Side-chain swaps in a nanobody directed at a bacterial NifU domain protein

The target was a bacterial protein containing a NifU C-terminal domain, a fold associated with iron–sulfur cluster assembly. The site was largely helical and mixed hydrophobic side chains with polar and charged ones.

Target sequence: MELNQKVKKIIDGVRPAVQADGGDVELVDVNAQTGVVTVRLHGACVGCALADITVHAGLEQRLRKSIPEITAVKVTA

Starting nanobody sequence: EVQLVESGGGLVQPGGSLRLSCAASGRTSIIESIGWFRQAPGKGRELVASIDIDSGITYYPDSVEGRFTISRDNAKRMVYLQMNSLRAEDTAVYYCAAIDKEYGSFLYQYWGQGTQVTVSS

Predicted starting complex, target first:
């Protein structure tokens, strides 16, 4: 399974929980050379302190746990 | 049900160190990750470290870069925050909190009552 497909599968799996909290997360890019995943946040979690928590304590840790090639998650506008 | 209790807060001089402890009890098998948060008066809560309990993968925001270390002892059901090179701006109430892996959310569902850290001359 390609790296993009692995990442997309994990992000799709967490979207229901993010949507239940009033937001959403969009996969924007996976850089296979650096292992950096770029996402865009939508809805209630945009611009709040809990958005960083969701990305870094939740999504980034799940990605890094499941996909050793992943190094970080970044949020874009 | 999970209960979290923080300890180890106190007064420290700038440049000093403290180690905070978070004791977990109850259904601790449901804990996916534990994070340390801080809240200074008049400010929002901010994450300062987190650790995935099974894998040990950690995260730190840029604001604490290099000064804080989170660690775990799963046999003792403990998570620690080692805080070094403390500054006045680190003064806050520190909380530990847990994400429930069975709930499917990235939100922290369980919170301790907090421990005060004060950095002052």
């Amino acid at each position: 399974m390609e790296l993009n497909q692995k990442v997309k599968k994990i992000i799709d799996g967490v979207r229901p929980a993010v949507q239940a909290d009033g937001g959403d997360v969009e996969l924007v890019d996976v850089n296979a050379q650096t292992g950096v995943v770029t996402v865009r946040l939508h809805g209630a979690c945009v611009g709040c302190a809990l958005a960083d928590i969701t990305v870094h304590a939740g999504l980034e840790q799940r990605l890094r746990k499941s996909i050793p090639e992943i190094t970080a998650v970044k949020v874009t506008a | 049900e999970v209960q979290l209790v923080e300890s180890g807060g106190g007064l420290v001089q700038p440049g000093g160190s403290l180690r905070l402890s978070c004791a977990a009890s109850g259904r601790t098998s449901i804990i996916e990750s534990i994070g340390w948060f801080r809240q200074a008066p008049g400010k929002g809560r901010e994450l300062v470290a987190s650790i995935d309990i099974d894998s040990g993968i950690t995260y730190y925001p840029d604001s604490v870069e290099g000064r804080f270390t989170i660690s775990r002892d799963n046999a003792k059901r403990m998570v620690y925050l080692q805080m070094n090179s403390l500054r006045a701006e680190d003064t806050a109430v520190y909380y530990c909190a847990a994400i429930d892996k069975e709930y499917g959310s990235f939100l922290y569902q369980y919170w301790g009552q907090g421990t005060q850290v004060t950095v002052s001359s």

All structures and binding outcomes here were computed by a structure prediction model, and none was measured experimentally. Numbering is sequential along each chain and follows no antibody scheme. Each variant carried swaps in the nanobody and was built on, and compared with, the best design so far, called the baseline.

The first variant was T58→E/G104→K. In CDR2, T58 made a backbone hydrogen bond to target R64, while G104 in CDR3 grazed target A17 and R62. The variant was predicted to bind far better and became the baseline. Both positions kept their contacts, but nanobody F37, I57 and Y59 gained packing against target T54, Q61 and I53, respectively. A closer overall fit may explain the gain, though neither swap was isolated.

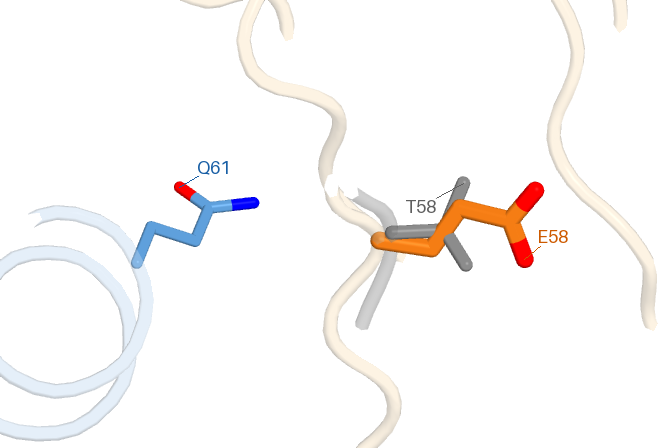
T58→E beside target Q61, with the old side chain in gray, the new in orange and the target in blue. Only one of the repeated predictions is pictured each time, with dashes for its possible hydrogen bonds; some don't hold up in repeat predictions, and the text doesn't count them.

Y59→W/L107→R replaced a CDR2 tyrosine lying across target I53, H56, A57, E60 and Q61, and a CDR3 leucine resting on target D21. Predicted binding was better, and both swaps were kept. W59 covered the same patch, its hydrogen bond moving from target H56 to E60, and R107 formed a salt bridge with target D21. The broader ring, the complementary charge or both may have helped.

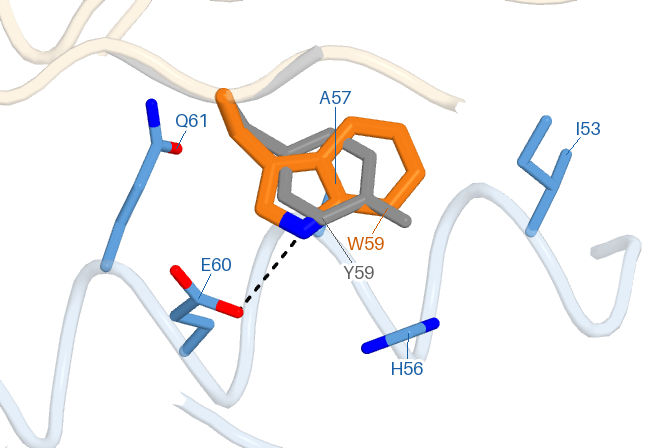
Y59→W with target I53, H56, A57, E60 and Q61.

In D52→Y/R107→W, the original residues formed salt bridges with target K65 and D21, respectively. This variant was predicted to bind far worse. It could not be placed reliably on the target, so its contacts were unknown, but losing two charge pairs was a plausible cause.

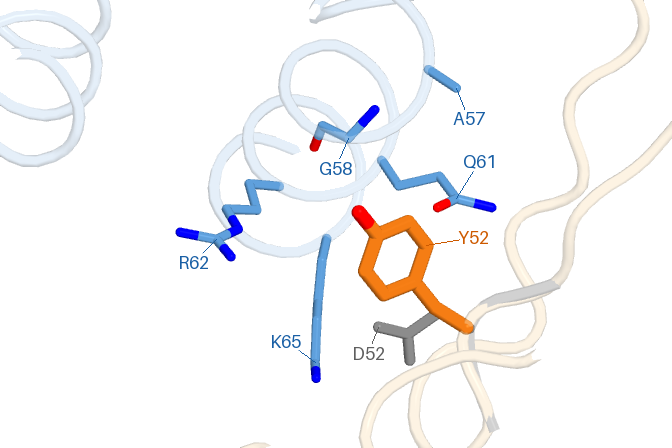
D52→Y, superimposed on the baseline pose, near target Q61, R62 and K65.

Within CDR3, S105→Y/Y108→R altered a serine that brushed target A17 and R62 and a tyrosine packed against target T54. The prediction was for much worse binding. The nanobody shifted, and neither new residue held a steady contact. Bulk at 105 or charge at 108 may have unseated the loop.

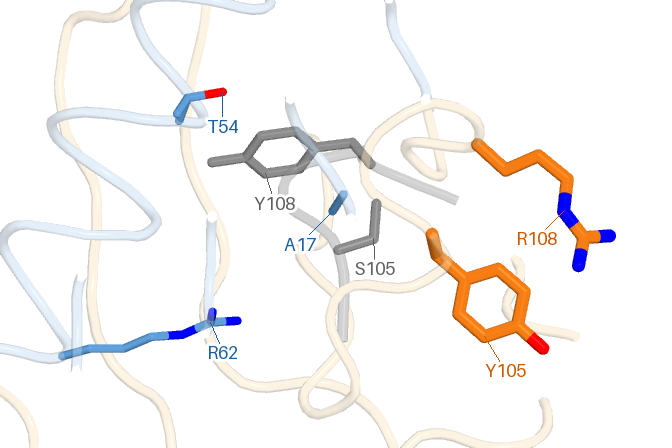
S105→Y/Y108→R with target A17, T54 and R62.

S55→T/F106→L changed a CDR2 serine against target K65 and a CDR3 phenylalanine nestled among target V14, V18, V55, G58, L59 and R62. It was predicted to bind worse. T55 retained its contact, but L106 reached only target V55, G58 and R62, suggesting that leucine underfilled this largely hydrophobic pocket between helices.

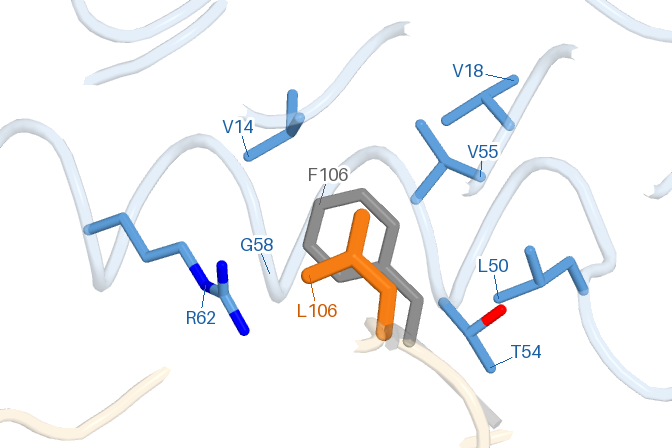
F106→L with target V14, V18, V55, G58 and R62.

Next came I57→S/Y108→H. I57 in CDR2 lay against target Q61, R64 and K65, with a backbone hydrogen bond to that glutamine, and Y108 touched target T54. Binding was predicted to be far worse. No dependable pose emerged, so a cost from reduced nonpolar packing could only be conjectured.

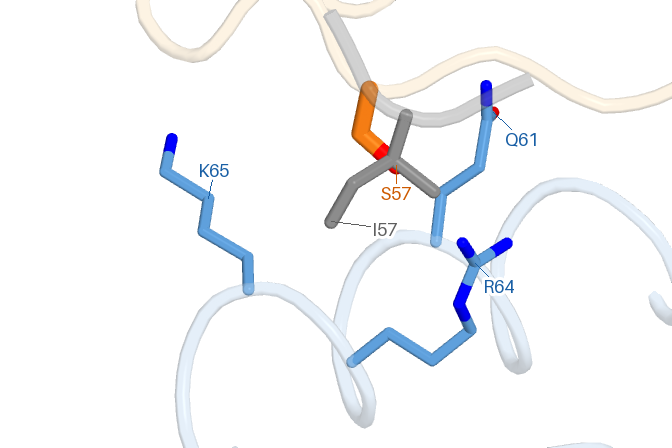
I57→S with target Q61, R64 and K65.

S50→L/F106→W enlarged both a CDR2 serine hydrogen-bonded to target Q61 and the phenylalanine in the pocket. The pair was predicted to bind worse. L50 packed against target A57 and Q61 but kept only the backbone hydrogen bond. W106 reached target A17 and D21 while leaving L59 and R62, and nanobody R107 lost its salt bridge. The larger ring may have disturbed its neighbor, although the missing serine hydroxyl could also have mattered.

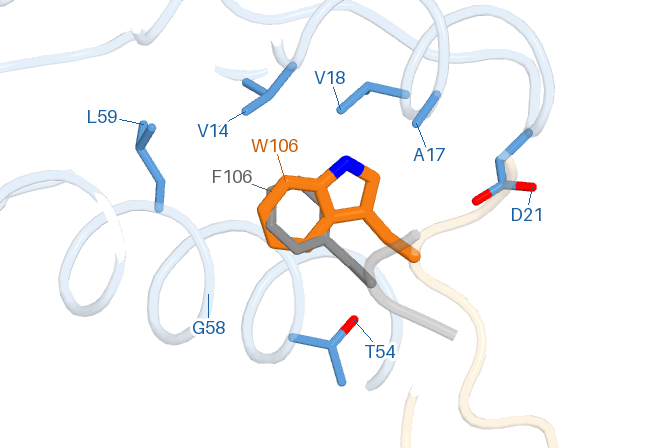
F106→W with target V14, A17, V18, D21 and G58.

S55→Q/F106→L returned to the serine beside target K65 and the phenylalanine between the helices. Modelled binding was worse. Q55 still met the lysine, while L106 again lost target V14, V18 and L59. The repeated loss pointed toward the leucine, though it was never tested alone.

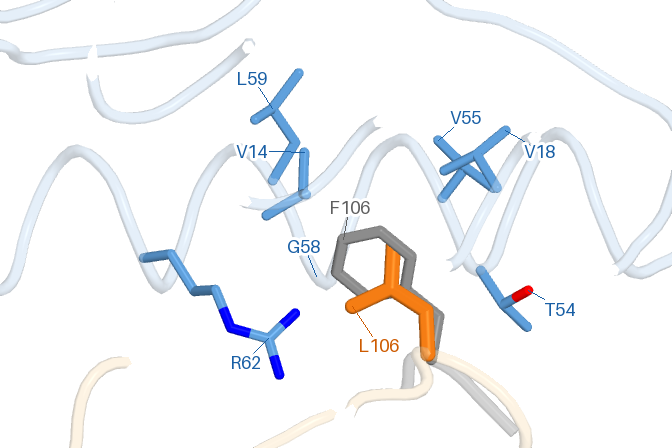
F106→L with target V14, V18, V55, L59 and R62.

With F106→Y/Y108→H, the ring in the pocket gained a hydroxyl and the ring on target T54 became smaller. The variant was predicted to bind far worse. In a shifted pose, Y106 left target V14, V55, L59 and R62, and H108 found no stable partner. A hydroxyl is costly to bury among hydrophobic groups, but the histidine could equally have been responsible.

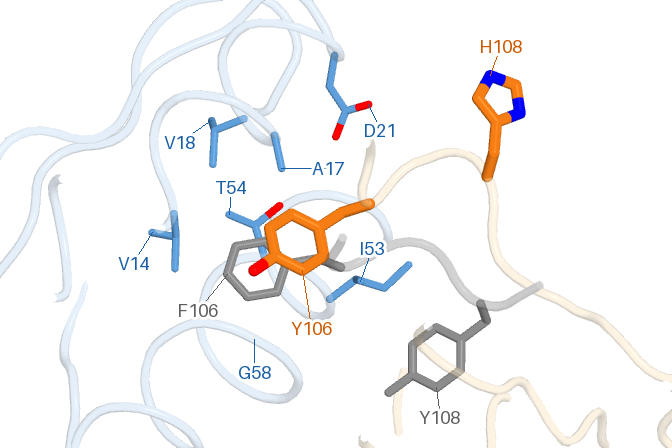
F106→Y/Y108→H with target V14, A17, V18, D21, I53 and T54.

I57→Q/W59→V exchanged two CDR2 residues that together covered the target helix from I53 to K65. Much worse binding was predicted. Q57 kept the backbone hydrogen bond but packed only against target R64, and V59 touched only target E60 and Q61. The shrunken coverage of the helix probably accounted for the decline.

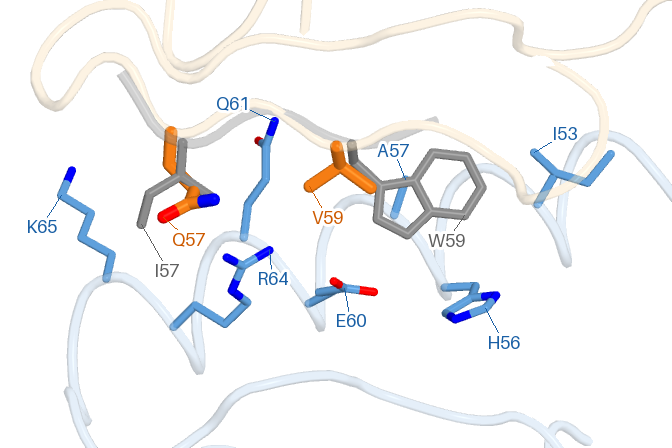
I57→Q/W59→V with target I53, H56, E60, Q61, R64 and K65.

W59→Y/R107→S involved the tryptophan hydrogen-bonded to target E60 and the arginine paired with target D21. It was predicted to bind worse. Y59 covered the same patch but bonded to target H56, and S107 replaced the salt bridge with a hydrogen bond. This supported the tryptophan and arginine as a pair without separating their contributions.

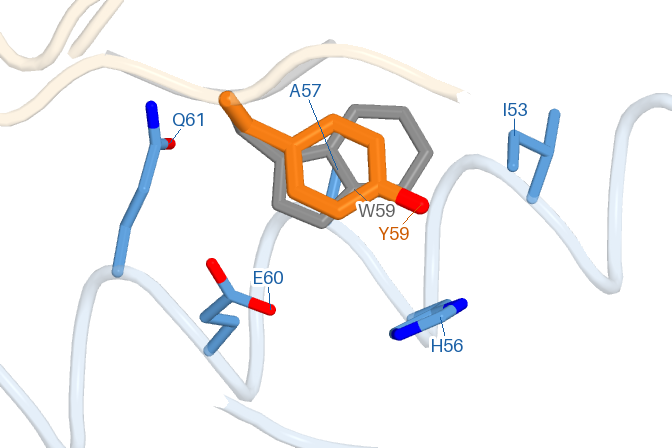
W59→Y with target I53, H56, A57, E60 and Q61.

In D54→E/Y108→F, the original CDR2 aspartate scarcely reached target K65, and the tyrosine rested on target T54. Predicted binding was far worse, even though E54 gained a salt bridge to the lysine. F108 moved onto target I53 and A57, and nanobody S50 and I57 each lost a contact with target Q61. The tyrosine hydroxyl may have helped maintain the arrangement.

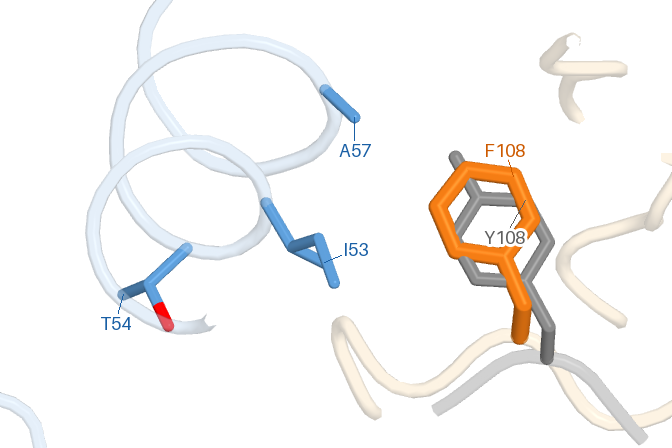
Y108→F with target I53, T54 and A57.

S33→I/S105→G replaced two lightly engaged serines, one in CDR1 near target Q61 and one in CDR3 near target A17 and R62. This variant was predicted to bind better and became the baseline. I33 only skimmed target G58 and Q61, but G105 and K104 made backbone hydrogen bonds to target R62, and Y103 bonded to target D21. Glycine's flexibility may have let the loop settle closer, although I33 could have contributed.

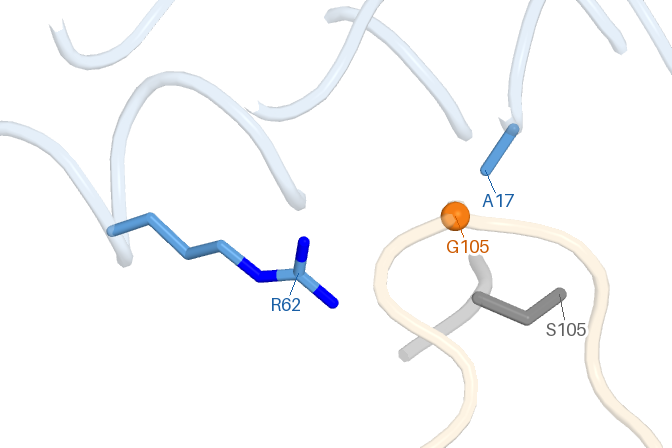
S105→G with target A17 and R62.

D54→Y/Y108→W put larger side chains in place of the aspartate near target K65 and the tyrosine on target T54. The result was far worse predicted binding. Y54 remained marginal, W108 both packed against and hydrogen-bonded to target T54, and nanobody E32 switched its salt bridge from target R62 to K65. These contacts did not explain so large a decline.

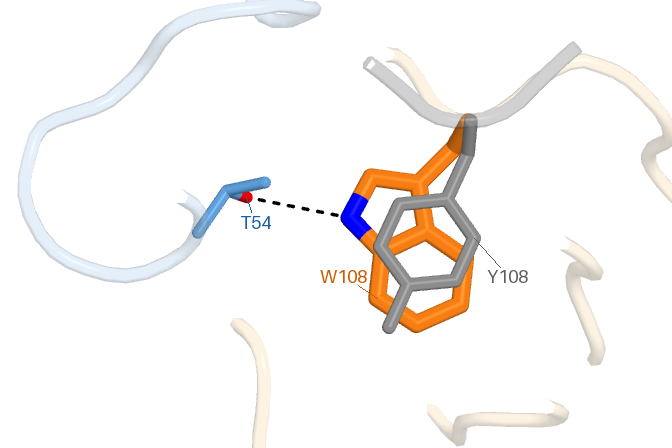
Y108→W with target T54.

D52→E/E58→Y lengthened the acid paired with target K65 and replaced a glutamate that now only brushed target Q61 and R64. The variant was predicted to bind about as well as the baseline and was not adopted. E52 preserved the salt bridge and Y58 stayed peripheral, consistent with the lack of change.

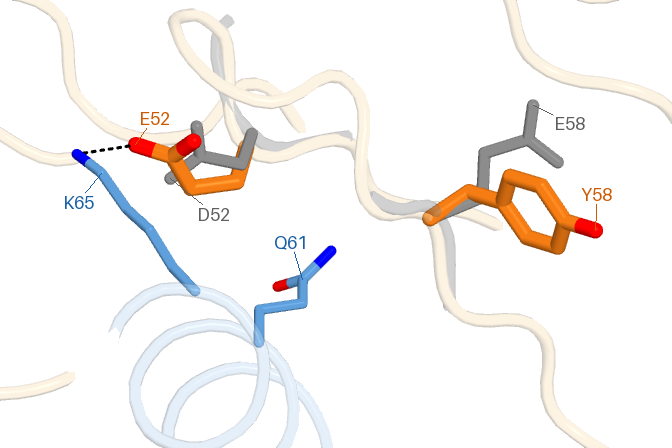
D52→E/E58→Y with target Q61 and K65.

E58→Q/F106→V changed the same glutamate near target R64, along with the phenylalanine in the pocket. It was predicted to bind far worse. Q58 made a backbone hydrogen bond to target R64, but V106 touched only target V18, T54 and G58. Valine was probably too short to span the pocket.

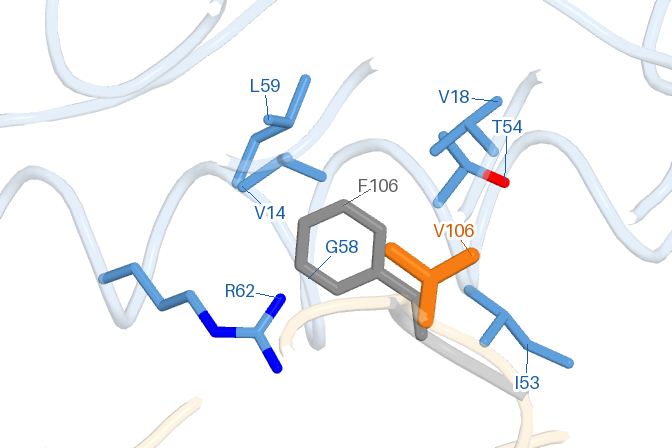
F106→V with target V14, V18, T54, G58, L59 and R62.

In S50→W/G105→W, tryptophans replaced the serine bonded to target Q61 and the glycine bonded to target R62. Binding was predicted to be much worse. The pose moved, with W50 against target H56, A57 and Q61 and W105 against target A20, and nanobody I57 lost its hold on target Q61. One or both positions apparently lacked room for so large a ring.

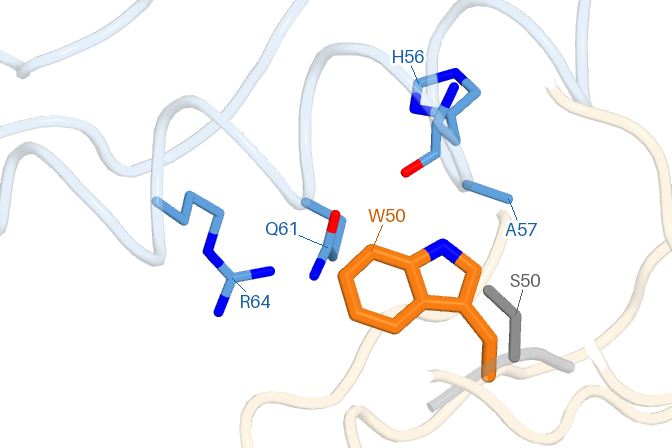
S50→W with target H56, A57, Q61 and R64.

I33→S/S55→D altered the isoleucine skimming target G58 and Q61 and the serine against target K65. Worse binding was predicted. S33 grazed target Q61, and D55 touched the lysine without forming a salt bridge. The contacts changed too little to reveal a cause.

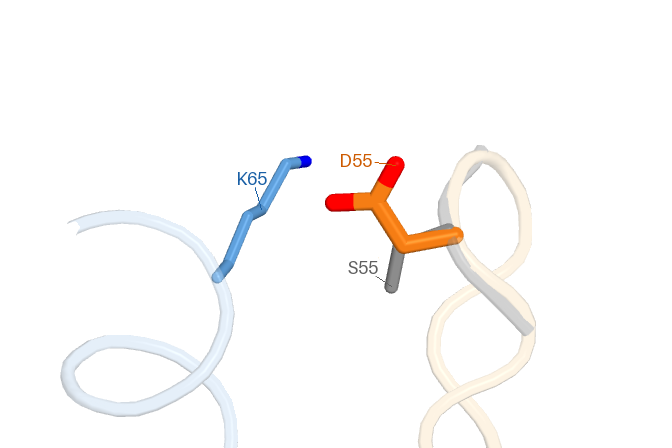
S55→D with target K65.

The best design overall carried S33→I/T58→E/Y59→W/G104→K/S105→G/L107→R. It was predicted to bind far better than the starting nanobody, and its interface was modelled with confidence.

Final nanobody sequence: EVQLVESGGGLVQPGGSLRLSCAASGRTSIIEIIGWFRQAPGKGRELVASIDIDSGIEWYPDSVEGRFTISRDNAKRMVYLQMNSLRAEDTAVYYCAAIDKEYKGFRYQYWGQGTQVTVSS

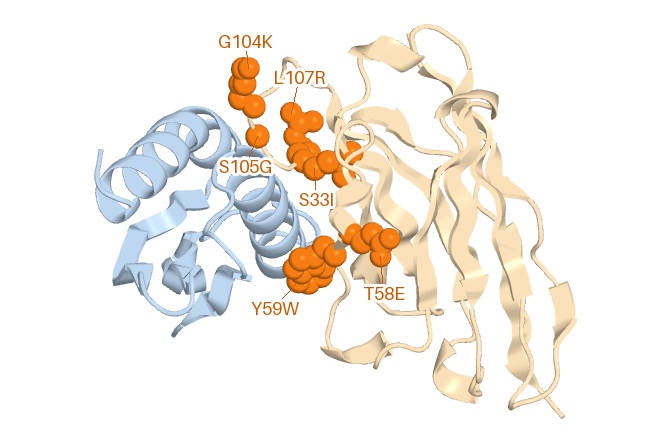
The final complex, with the target in pale blue, the nanobody in pale orange and side chains differing from the start as orange spheres.

Because swaps came in pairs, preferences at single positions remained inferences. The predictions favored a binder with phenylalanine at 106, filling the pocket lined by target V14, V18, V55 and L59, and with W59 and I57 spread along the target helix from I53 to K65. They also favored tyrosine at 108 against target T54, since every variant replacing it was predicted to bind far worse. Around this core, the preferred pattern was arginine at 107 for target D21, an acid at 52 for target K65, serine at 50 for target Q61, and glycine at 105, gained together with I33, where the backbone met target R62. Position 58 appeared more tolerant. The predictions disfavored smaller, larger or more polar replacements for nanobody F106, reduced packing at 57 and 59, bulk at 50 and 105, and trading the charges at 52 and 107 for aromatic rings.